# An antibody Fv against ribosomal silencing factor RsfS

The target was ribosomal silencing factor RsfS from Clostridia: MTPEQTLEAIVRAADSKKARDITAIRVFEQTTLTDYFVVMTGTSTTHIRALSEEIELKLKREHEVVPHHIEGITSNWILMDYTSVVVHIFLEEARELYAIERLWSDAQKVDVEPYLVKKEEEAK

The starting Fv, numbered sequentially along each chain, was: VH: QVQLVQSGAEVKKPGASVKVSCKAFGYTFTDYLMHWVRQAPGQGLEWVGWILPRRGDTRYAQKFQGRVTMTRDTSISTAYMELSRLRSDDTAVYYCARSNPMSPFYLDSWGQGTMVTVSS VL: DIQMTQSPSSVSASVGDRVTIACQASQYIYDALNWYQQRPGKAPQLLIYKASTLQSGVPSRFSGSGSGTDFTLTINSLQPEDFATYYCQQNNGLPFTFGGGTKLEIK

Folding the sequences together gives this model.
Amino acid sequence: MTPEQTLEAIVRAADSKKARDITAIRVFEQTTLTDYFVVMTGTSTTHIRALSEEIELKLKREHEVVPHHIEGITSNWILMDYTSVVVHIFLEEARELYAIERLWSDAQKVDVEPYLVKKEEEAK
Amino acid sequence: QVQLVQSGAEVKKPGASVKVSCKAFGYTFTDYLMHWVRQAPGQGLEWVGWILPRRGDTRYAQKFQGRVTMTRDTSISTAYMELSRLRSDDTAVYYCARSNPMSPFYLDSWGQGTMVTVSS
Amino acid sequence: DIQMTQSPSSVSASVGDRVTIACQASQYIYDALNWYQQRPGKAPQLLIYKASTLQSGVPSRFSGSGSGTDFTLTINSLQPEDFATYYCQQNNGLPFTFGGGTKLEIK
């Protein structure tokens, strides 16, 4: 899968499990560490774990893609490393503490709206 | 291999300032956070703050806010920490240490330390 | 600030022993706990992050456990190079804070 296809699959999976404030950032012009990363908020440690599990499950089952590394399954901050895309799943306080997005404020945000599931389709 | 090389020992009078440097080798300096941590003689470790070299963004421990300034020169892969209005209890070894901003903040490489002695 | 309390402050042990070092946080920190080793006259080195994950290159005789407020570093089959001071550090809140250290000495 291309980095953009991986990003789309991640956002769709996260949105289906009601992740809040999904932000995607194109960083390949700013750093050598990855091409994109996706930041999102869950409401509890149970919710951020469920988000991580849903992303992992859907990418594996629908695209045969697995993460290189997952950190923080019992944490307030889960990281999933898909090589070209890094996923950050935070509780709100952790998102504010680490301020990952502020560190990349010079990078281009990706419009994720096309990847979000419409409510009418979700209800079916 | 990753290496952080710091400037040499400093002796200062109370009320003076000190500026410690930390030169990075073996990695892309602008990809990682640089932290400063100090250790008073015979004592434990104390976090001072961090800088992101790419943008110059900083975070300081509240205790040092107003006395510490962290800067960098990306052209020579070097970070700096300046501490002003020195007191005798600022006597410590000052370490630079890096962390990956894409992961939890843990300090995976450290400089050799710079002894700063503040005496009247 | 989140206070980190290590115990014991020092321990004497022999090569081959199992040693356990405790670290307690003053508030809930999830798994945001790292362990560092500092040999005499040297800078600290990262051993363990996120409570239980070994840093690359760290021998498997080191292990970490715990979450919430109570954490443990265990060294199985102590080696001569393991005589050092060990520090825990939390990164759940600013400022990041360290424990007071545990000095491991040869018996």
């Amino acid at each position: 899968m291309t980095p953009e296809q991986t990003l789309e699959a991640i956002v769709r999976a996260a949105d289906s499990k009601k992740a809040r404030d999904i932000t995607a950032i194109r960083v390949f012009e700013q750093t050598t560490l990855t091409d994109y990363f996706v930041v999102m908020t869950g409401t509890s440690t149970t919710h951020i774990r469920a988000l991580s599990e849903e992303i992992e499950l859907k990418l594996k089952r629908e695209h045969e893609v697995v993460p290189h590394h997952i950190e923080g399954i019992t944490s307030n901050w889960i990281l999933m490393d898909y090589t070209s895309v890094v996923v950050h799943i935070f509780l709100e306080e952790a998102r504010e503490l680490y301020a990952i997005e502020r560190l990349w404020s010079d990078a281009q945000k990706v419009d994720v709206e096309p990847y979000l599931v419409k409510k009418e389709e979700e209800a079916k | 291999q990753v290496q952080l090389v710091q400037s040499g020992a400093e002796v200062k009078k109370p009320g003076a300032s000190v500026k410690v440097s930390c030169k990075a080798f073996g990695y892309t300096f602008t990809d990682y956070l640089m932290h400063w941590v100090r250790q008073a003689p015979g004592q434990g470790l104390e976090w001072v703050g961090w800088i992101l070299p790419r943008r110059g963004d900083t975070r300081y421990a509240q205790k040092f806010q107003g006395r510490v300034t962290m800067t960098r020169d990306t052209s020579i892969s070097t970070a700096y920490m300046e501490l002003s209005r020195l007191r005798s209890d600022d006597t410590a070894v000052y370490y630079c240490a890096r962390s990956n901003p894409m992961s939890p903040f843990y300090l995976d490489s450290w400089g050799q330390g710079t002894m700063v002695t503040v005496s009247s | 600030d989140i206070q980190m309390t290590q115990s014991p402050s020092s321990v004497s042990a022999s090569v081959g022993d199992r040693v356990t070092i405790a670290c307690q946080a003053s508030q809930y920190i999830y798994d945001a706990l790292n362990w560092y080793q500092q040999r005499p006259g040297k800078a600290p080195q990262l051993l363990i992050y996120k409570a239980s994950t070994l840093q690359s290159g760290v021998p498997s005789r080191f292990s970490g456990s715990g979450s919430g407020t109570d954490f443990t570093l265990t060294i199985n089959s102590l080696q001569p190079e393991d005589f050092a001071t060990y520090y825990c550090q939390q990164n759940n809140g600013l400022p990041f804070t360290f424990g007071g250290g545990t000095k491991l000495e040869i018996k």

All structures and binding effects described here were computed, not measured.

## CDR-H3 and the target's L33 and F37

The first mutant was H:M102L (H: and L: mark the Fv's heavy and light chains; target residues have no prefix). Its predicted binding strength held about level with that of the starting design, which remained the reference, the best design so far. Methionine had lain against L33, T34, F37, V86 and W104, whereas leucine reached only L33 and F37. Apparently a shorter hydrophobic side chain covered this greasy patch adequately.

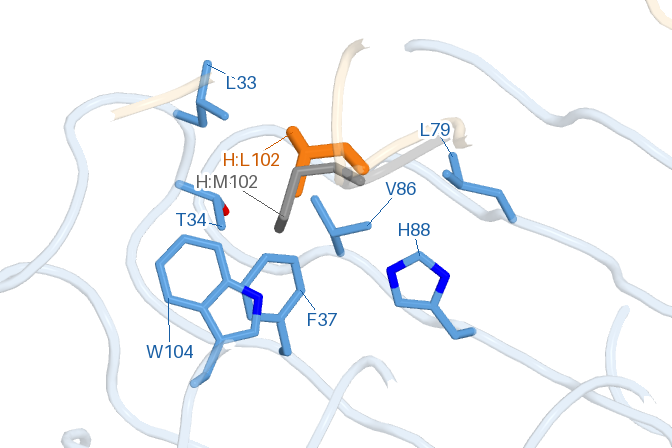
H:M102L near L33, F37 and W104, with the old side chain gray, the new one orange and target residues blue. In every panel, a dashed line is a polar contact in that particular model; the text counts only contacts that most of the models share.

## Around the target's T74–N76 loop

The predicted effect of L:Y30K on binding was a large reduction. The tyrosine had rested on T45, S75, N76 and L91, but lysine only grazed G72, T74 and S75. Although new contacts formed elsewhere, L:D31 and L:K50 both lost their hydrogen bonds to S75, suggesting that the ring had helped seat the light chain on this loop.

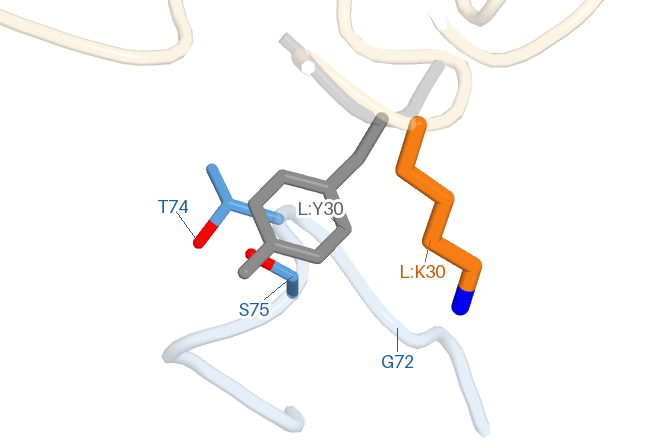
L:Y30K beside G72, T74 and S75, with the old binder superposed on the new pose.

The mutant combining H:R54T, H:S103T and L:D31S was modelled as a severely compromised binder. H:T54 gave up arginine's salt bridge to D106, its hydrogen bond to the L103 backbone and its packing against Q30 and W104. L:S31 held T74 but released S75, and H:T103 remained peripheral. Losing the arginine looked costliest, but no mutant isolated it.

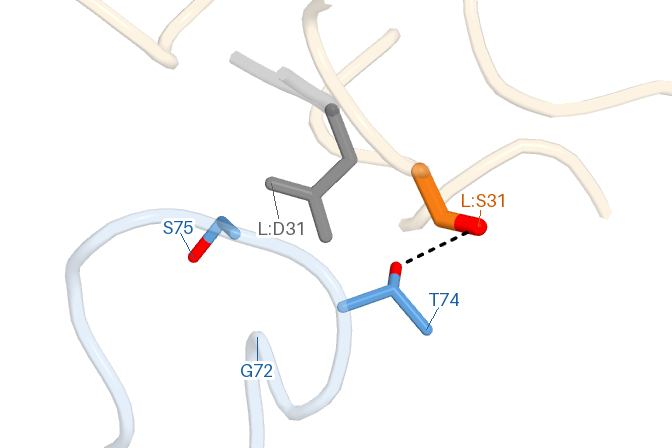
L:D31S with G72, T74 and S75.

Computed against the reference, L:A32N came out positive for binding and was carried forward. Alanine had made no lasting contact, while asparagine hydrogen-bonded to N76 and Y98. An amide can both donate and accept hydrogen bonds, which probably suited it to these polar groups beyond alanine's reach.

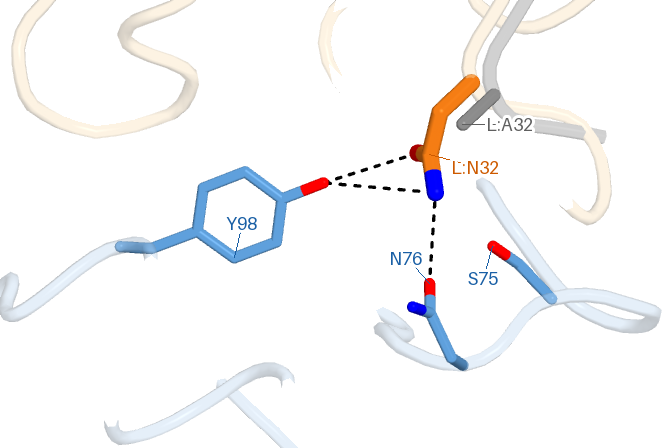
L:A32N with S75, N76 and Y98.

## The CDR3 loops near Y98 and W77

L:N92M, in CDR-L3, had an essentially neutral influence on predicted binding and was not kept. Asparagine had only skimmed N76, L97 and Y98, and methionine was just as loosely engaged with N76 and L97. The longer, hydrophobic side chain seemed to find nowhere to bury itself.

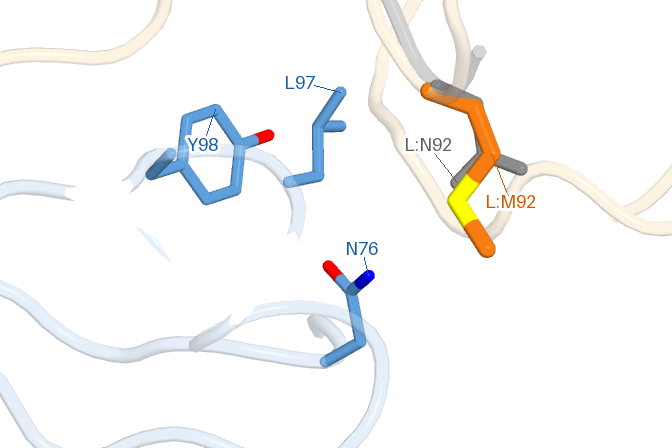
L:N92M near N76, L97 and Y98.

For H:P104I, the expected strength of binding persisted, and the reference stood. Isoleucine leaned on W77 as proline had, and L:K50 picked up a contact with G72. Either aliphatic side chain appeared to serve against the indole.

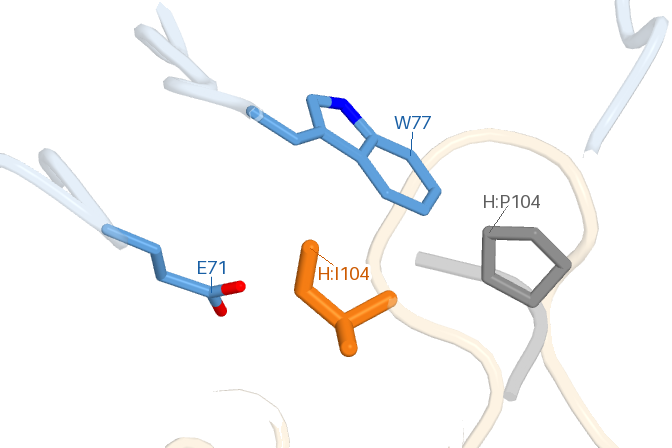
H:P104I beside E71 and W77, with the old binder overlaid on the new pose.

## The CDR1 loops and their neighbours

Together, H:S103H, L:Y30N and L:Y49N sharply reduced predicted binding. The histidine settled against L79, but L:N30 traded tyrosine's packing against N76 and L91 for glancing contact with S75 and N76. In the framework, L:N49 lost a faint touch on H69 and E71. Given the earlier lysine result, L:Y30N was the likeliest culprit, though it was not tested alone.

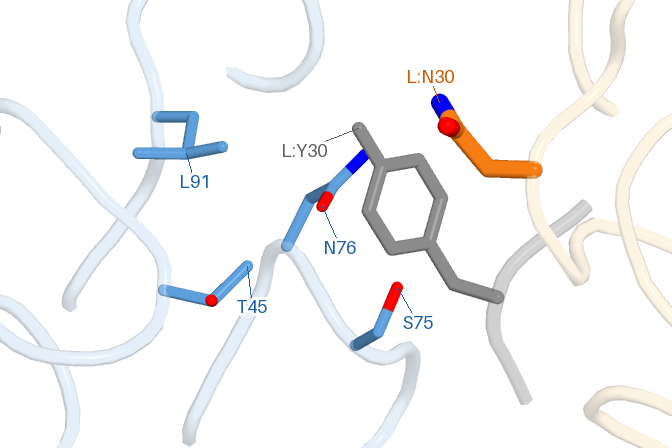
L:Y30N with T45, S75, N76 and L91.

L:Y30I behaved in the predictions as a weaker binder than the reference. Isoleucine lay against S75 and N76 but did not reach L91. Hydrophobicity alone was evidently insufficient here, and tyrosine's length and flat face probably mattered.

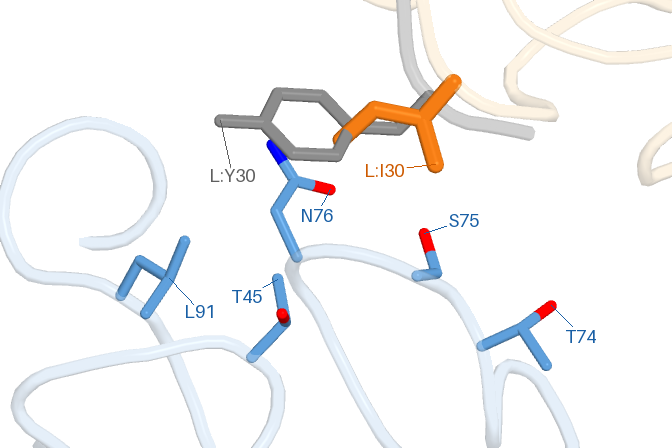
L:Y30I among T45, S75, N76 and L91.

The computed outcome for H:D31H, H:L52M and L:N92V together was strongly negative for binding. Aspartate had hydrogen-bonded to T31 and T32, including the T32 backbone, and touched L33. Histidine still lay along that loop but bonded only to the Q30 backbone. H:M52 kept the L103 contact, L:V92 stayed marginal, and L:Y30 slipped off L91. The broken aspartate network was a plausible cause, inseparable from the other changes.

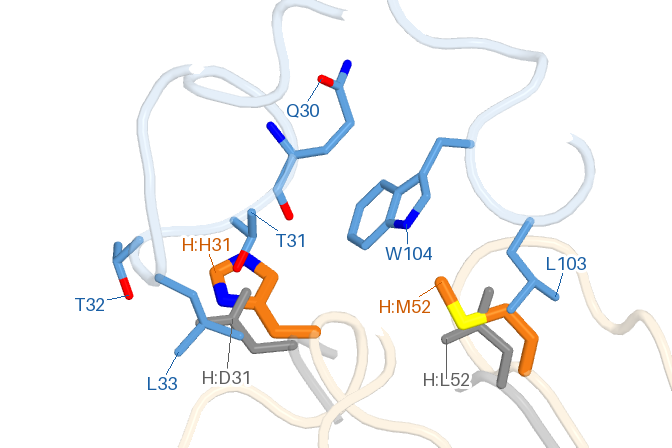
H:D31H and H:L52M with Q30, T31, T32, L103 and W104.

Combining L:Y30I, L:N32P and L:N91A heavily disfavored modelled binding. Isoleucine now sat against E93 and A94, away from N76 and L91. Proline touched W77 but could not replace asparagine's hydrogen bonds to N76 and Y98. L:A91 retained the bond to Y98, which was made through its backbone, so the damage more likely arose in CDR-L1.

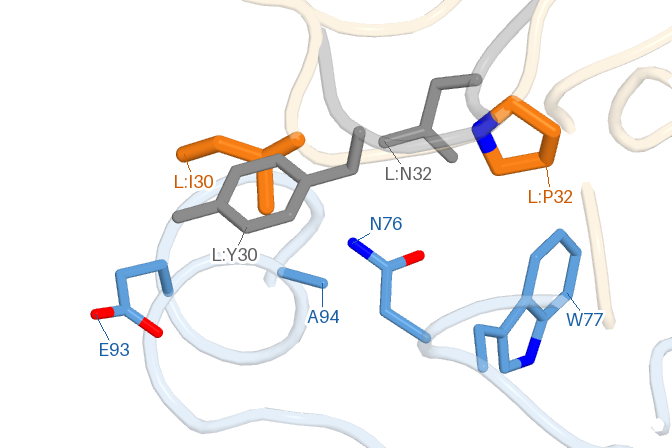
L:Y30I and L:N32P with N76, W77, E93 and A94, with the old binder superposed on the new pose.

## The target's L103–D106 segment and nearby L33

With H:R55Y, predicted binding strength fell. Arginine had hydrogen-bonded to S105 and rested on D106; tyrosine bonded to both and also touched L103. Meanwhile, however, H:D31 lost its packing against T31 and its hydrogen bonds to T32. Accommodating the ring may have cost more in CDR-H1 than it earned locally.

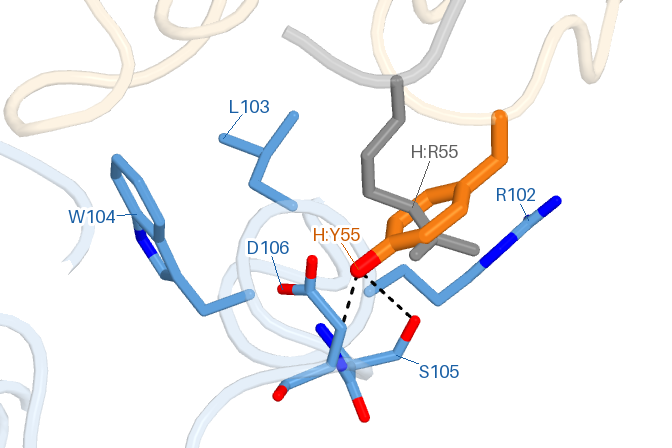
H:R55Y beside L103, S105 and D106.

The computed effect of H:N100F on binding was roughly neutral, leaving the reference unchanged. Phenylalanine pressed against L33, which asparagine had scarcely reached. The contacts did not explain why this hydrophobic pairing brought no gain.

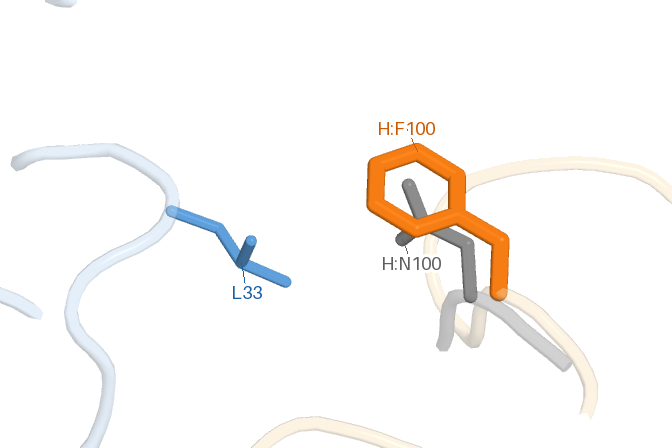
H:N100F next to the target's L33.

H:L52F was modelled as an improved binder and became the reference. Leucine had contacted L103 alone, while phenylalanine spanned L103 and W104, and the L:N92 backbone gained a hydrogen bond to Y98. The broad ring probably covered this nonpolar surface more completely.

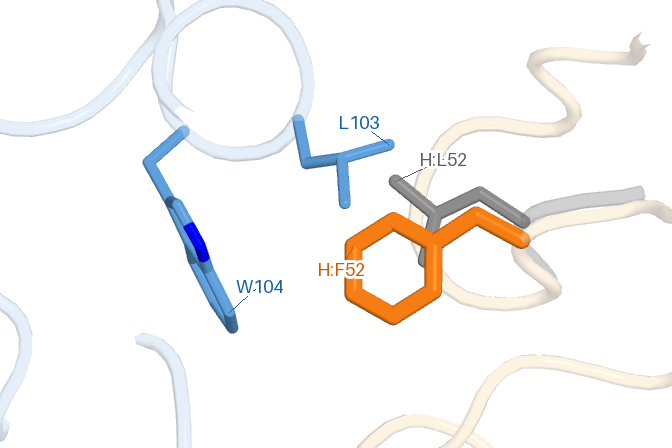
H:L52F with L103 and W104.

Computed against this reference, the combination of H:R55K, H:Y106K and L:Y30I was negative for binding. H:K55 stayed against D106 but lost the salt bridge and the hydrogen bond to S105. H:K106 found no stable partner where tyrosine had brushed E71, and H:P101 came away from W104. L:I30 kept only N76 from tyrosine's footprint. Since L:Y30I had already been unfavorable alone, neither lysine could be blamed with confidence.

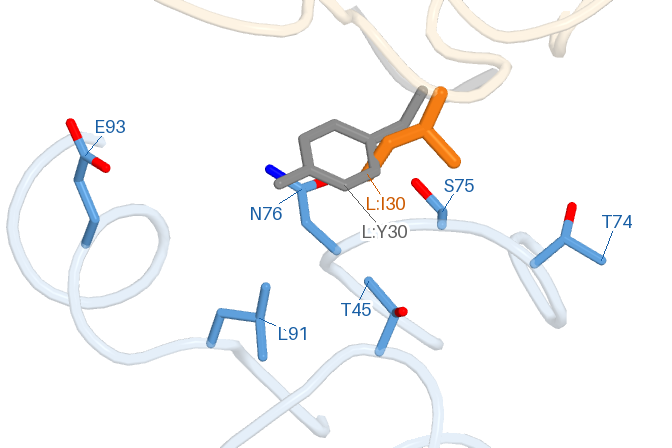
L:Y30I near T45, S75, N76 and L91.

## The heavy-chain loops, from the target's sheet to D106

H:R55L, H:S103Y and H:Y106R together favored predicted binding, and all three entered the reference. Where serine had only grazed the sheet, H:Y103 lay across H69 and L79 and hydrogen-bonded to D81. H:R106 formed a salt bridge with E71, and H:P104 gained contact with L79. H:L55 still touched D106, without arginine's polar bonds. A hydroxyl-tipped ring and a long cation plausibly suited these strands, which mix hydrophobic and acidic residues, though this mutant alone could not apportion the credit.

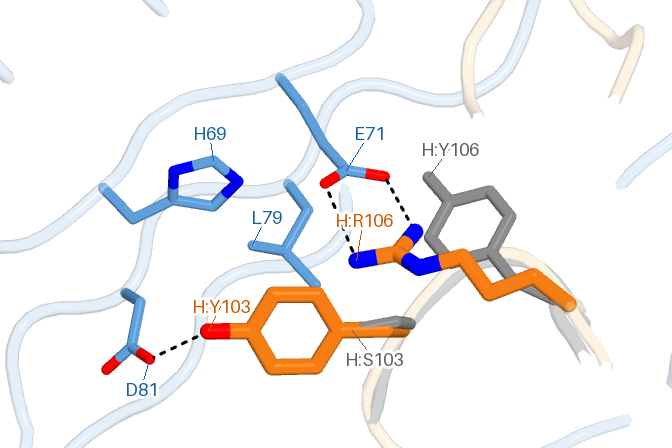
H:S103Y and H:Y106R with H69, E71, L79 and D81.

On reverting one of those changes with H:L55R, expected binding strength stayed about the same, so leucine remained. Arginine recovered the hydrogen bond to S105 and the salt bridge to D106 without evident benefit, perhaps because water competes well for such loop groups. This implied that the preceding gain came from one or both CDR-H3 changes.

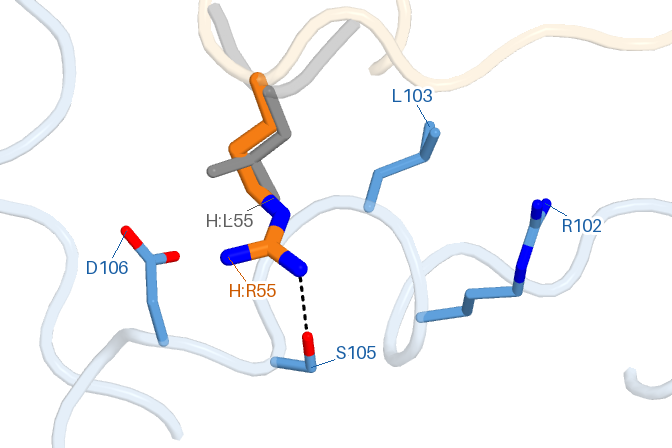
H:L55R with R102, L103, S105 and D106.

The effect of H:P101K, judged against the reference, was a reduction in predicted binding. Proline had nestled against the target's L33 and W104. Lysine kept W104 and bonded to Y98 through its backbone, but left L33. Despite some gains elsewhere, H:D31 and H:R59 lost their bonds to the T32 and L97 backbones, respectively, and H:L33 parted from L103. The compact, rigid proline may have helped hold the neighbouring loops in register.

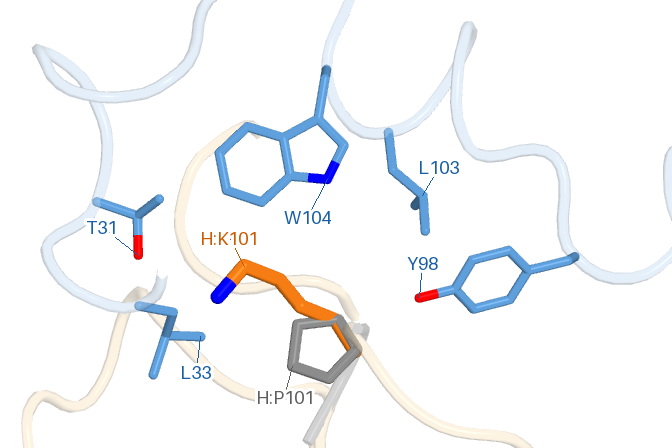
H:P101K among the target's L33, Y98, L103 and W104.

## The whole interface

The best design carried L:A32N, H:L52F, H:R55L, H:S103Y and H:Y106R. It was predicted to bind far better than the starting Fv, with a confidently modelled interface.

Its sequence was: VH: QVQLVQSGAEVKKPGASVKVSCKAFGYTFTDYLMHWVRQAPGQGLEWVGWIFPRLGDTRYAQKFQGRVTMTRDTSISTAYMELSRLRSDDTAVYYCARSNPMYPFRLDSWGQGTMVTVSS VL: DIQMTQSPSSVSASVGDRVTIACQASQYIYDNLNWYQQRPGKAPQLLIYKASTLQSGVPSRFSGSGSGTDFTLTINSLQPEDFATYYCQQNNGLPFTFGGGTKLEIK

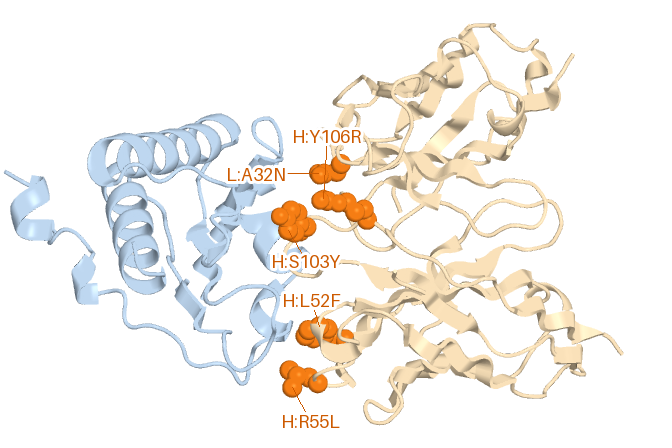
The final complex, with the target pale blue, the binder pale orange and side chains that differ from the start shown as orange spheres.

On the light chain, the predictions favored tyrosine at L:30 against the S75–N76 loop, with a hydrogen-bonding asparagine at L:32. On the heavy chain, they favored an aromatic ring at H:52 over L103 and W104, proline at H:101, and the pairing of H:Y103 and H:R106 on the sheet bearing E71, L79 and D81. They also supported keeping H:D31 at T31 and T32, and H:R54 at D106, although that evidence came from combined changes.

There was latitude for methionine or leucine at H:102, proline or isoleucine at H:104, and leucine or arginine at H:55, while extra hydrophobic bulk at H:100 or L:92 bought nothing. The predictions argued against removing the ring at L:30, placing lysine at H:101 or placing tyrosine at H:55, and more generally against new local contacts that came at the expense of hydrogen bonds in a neighbouring loop.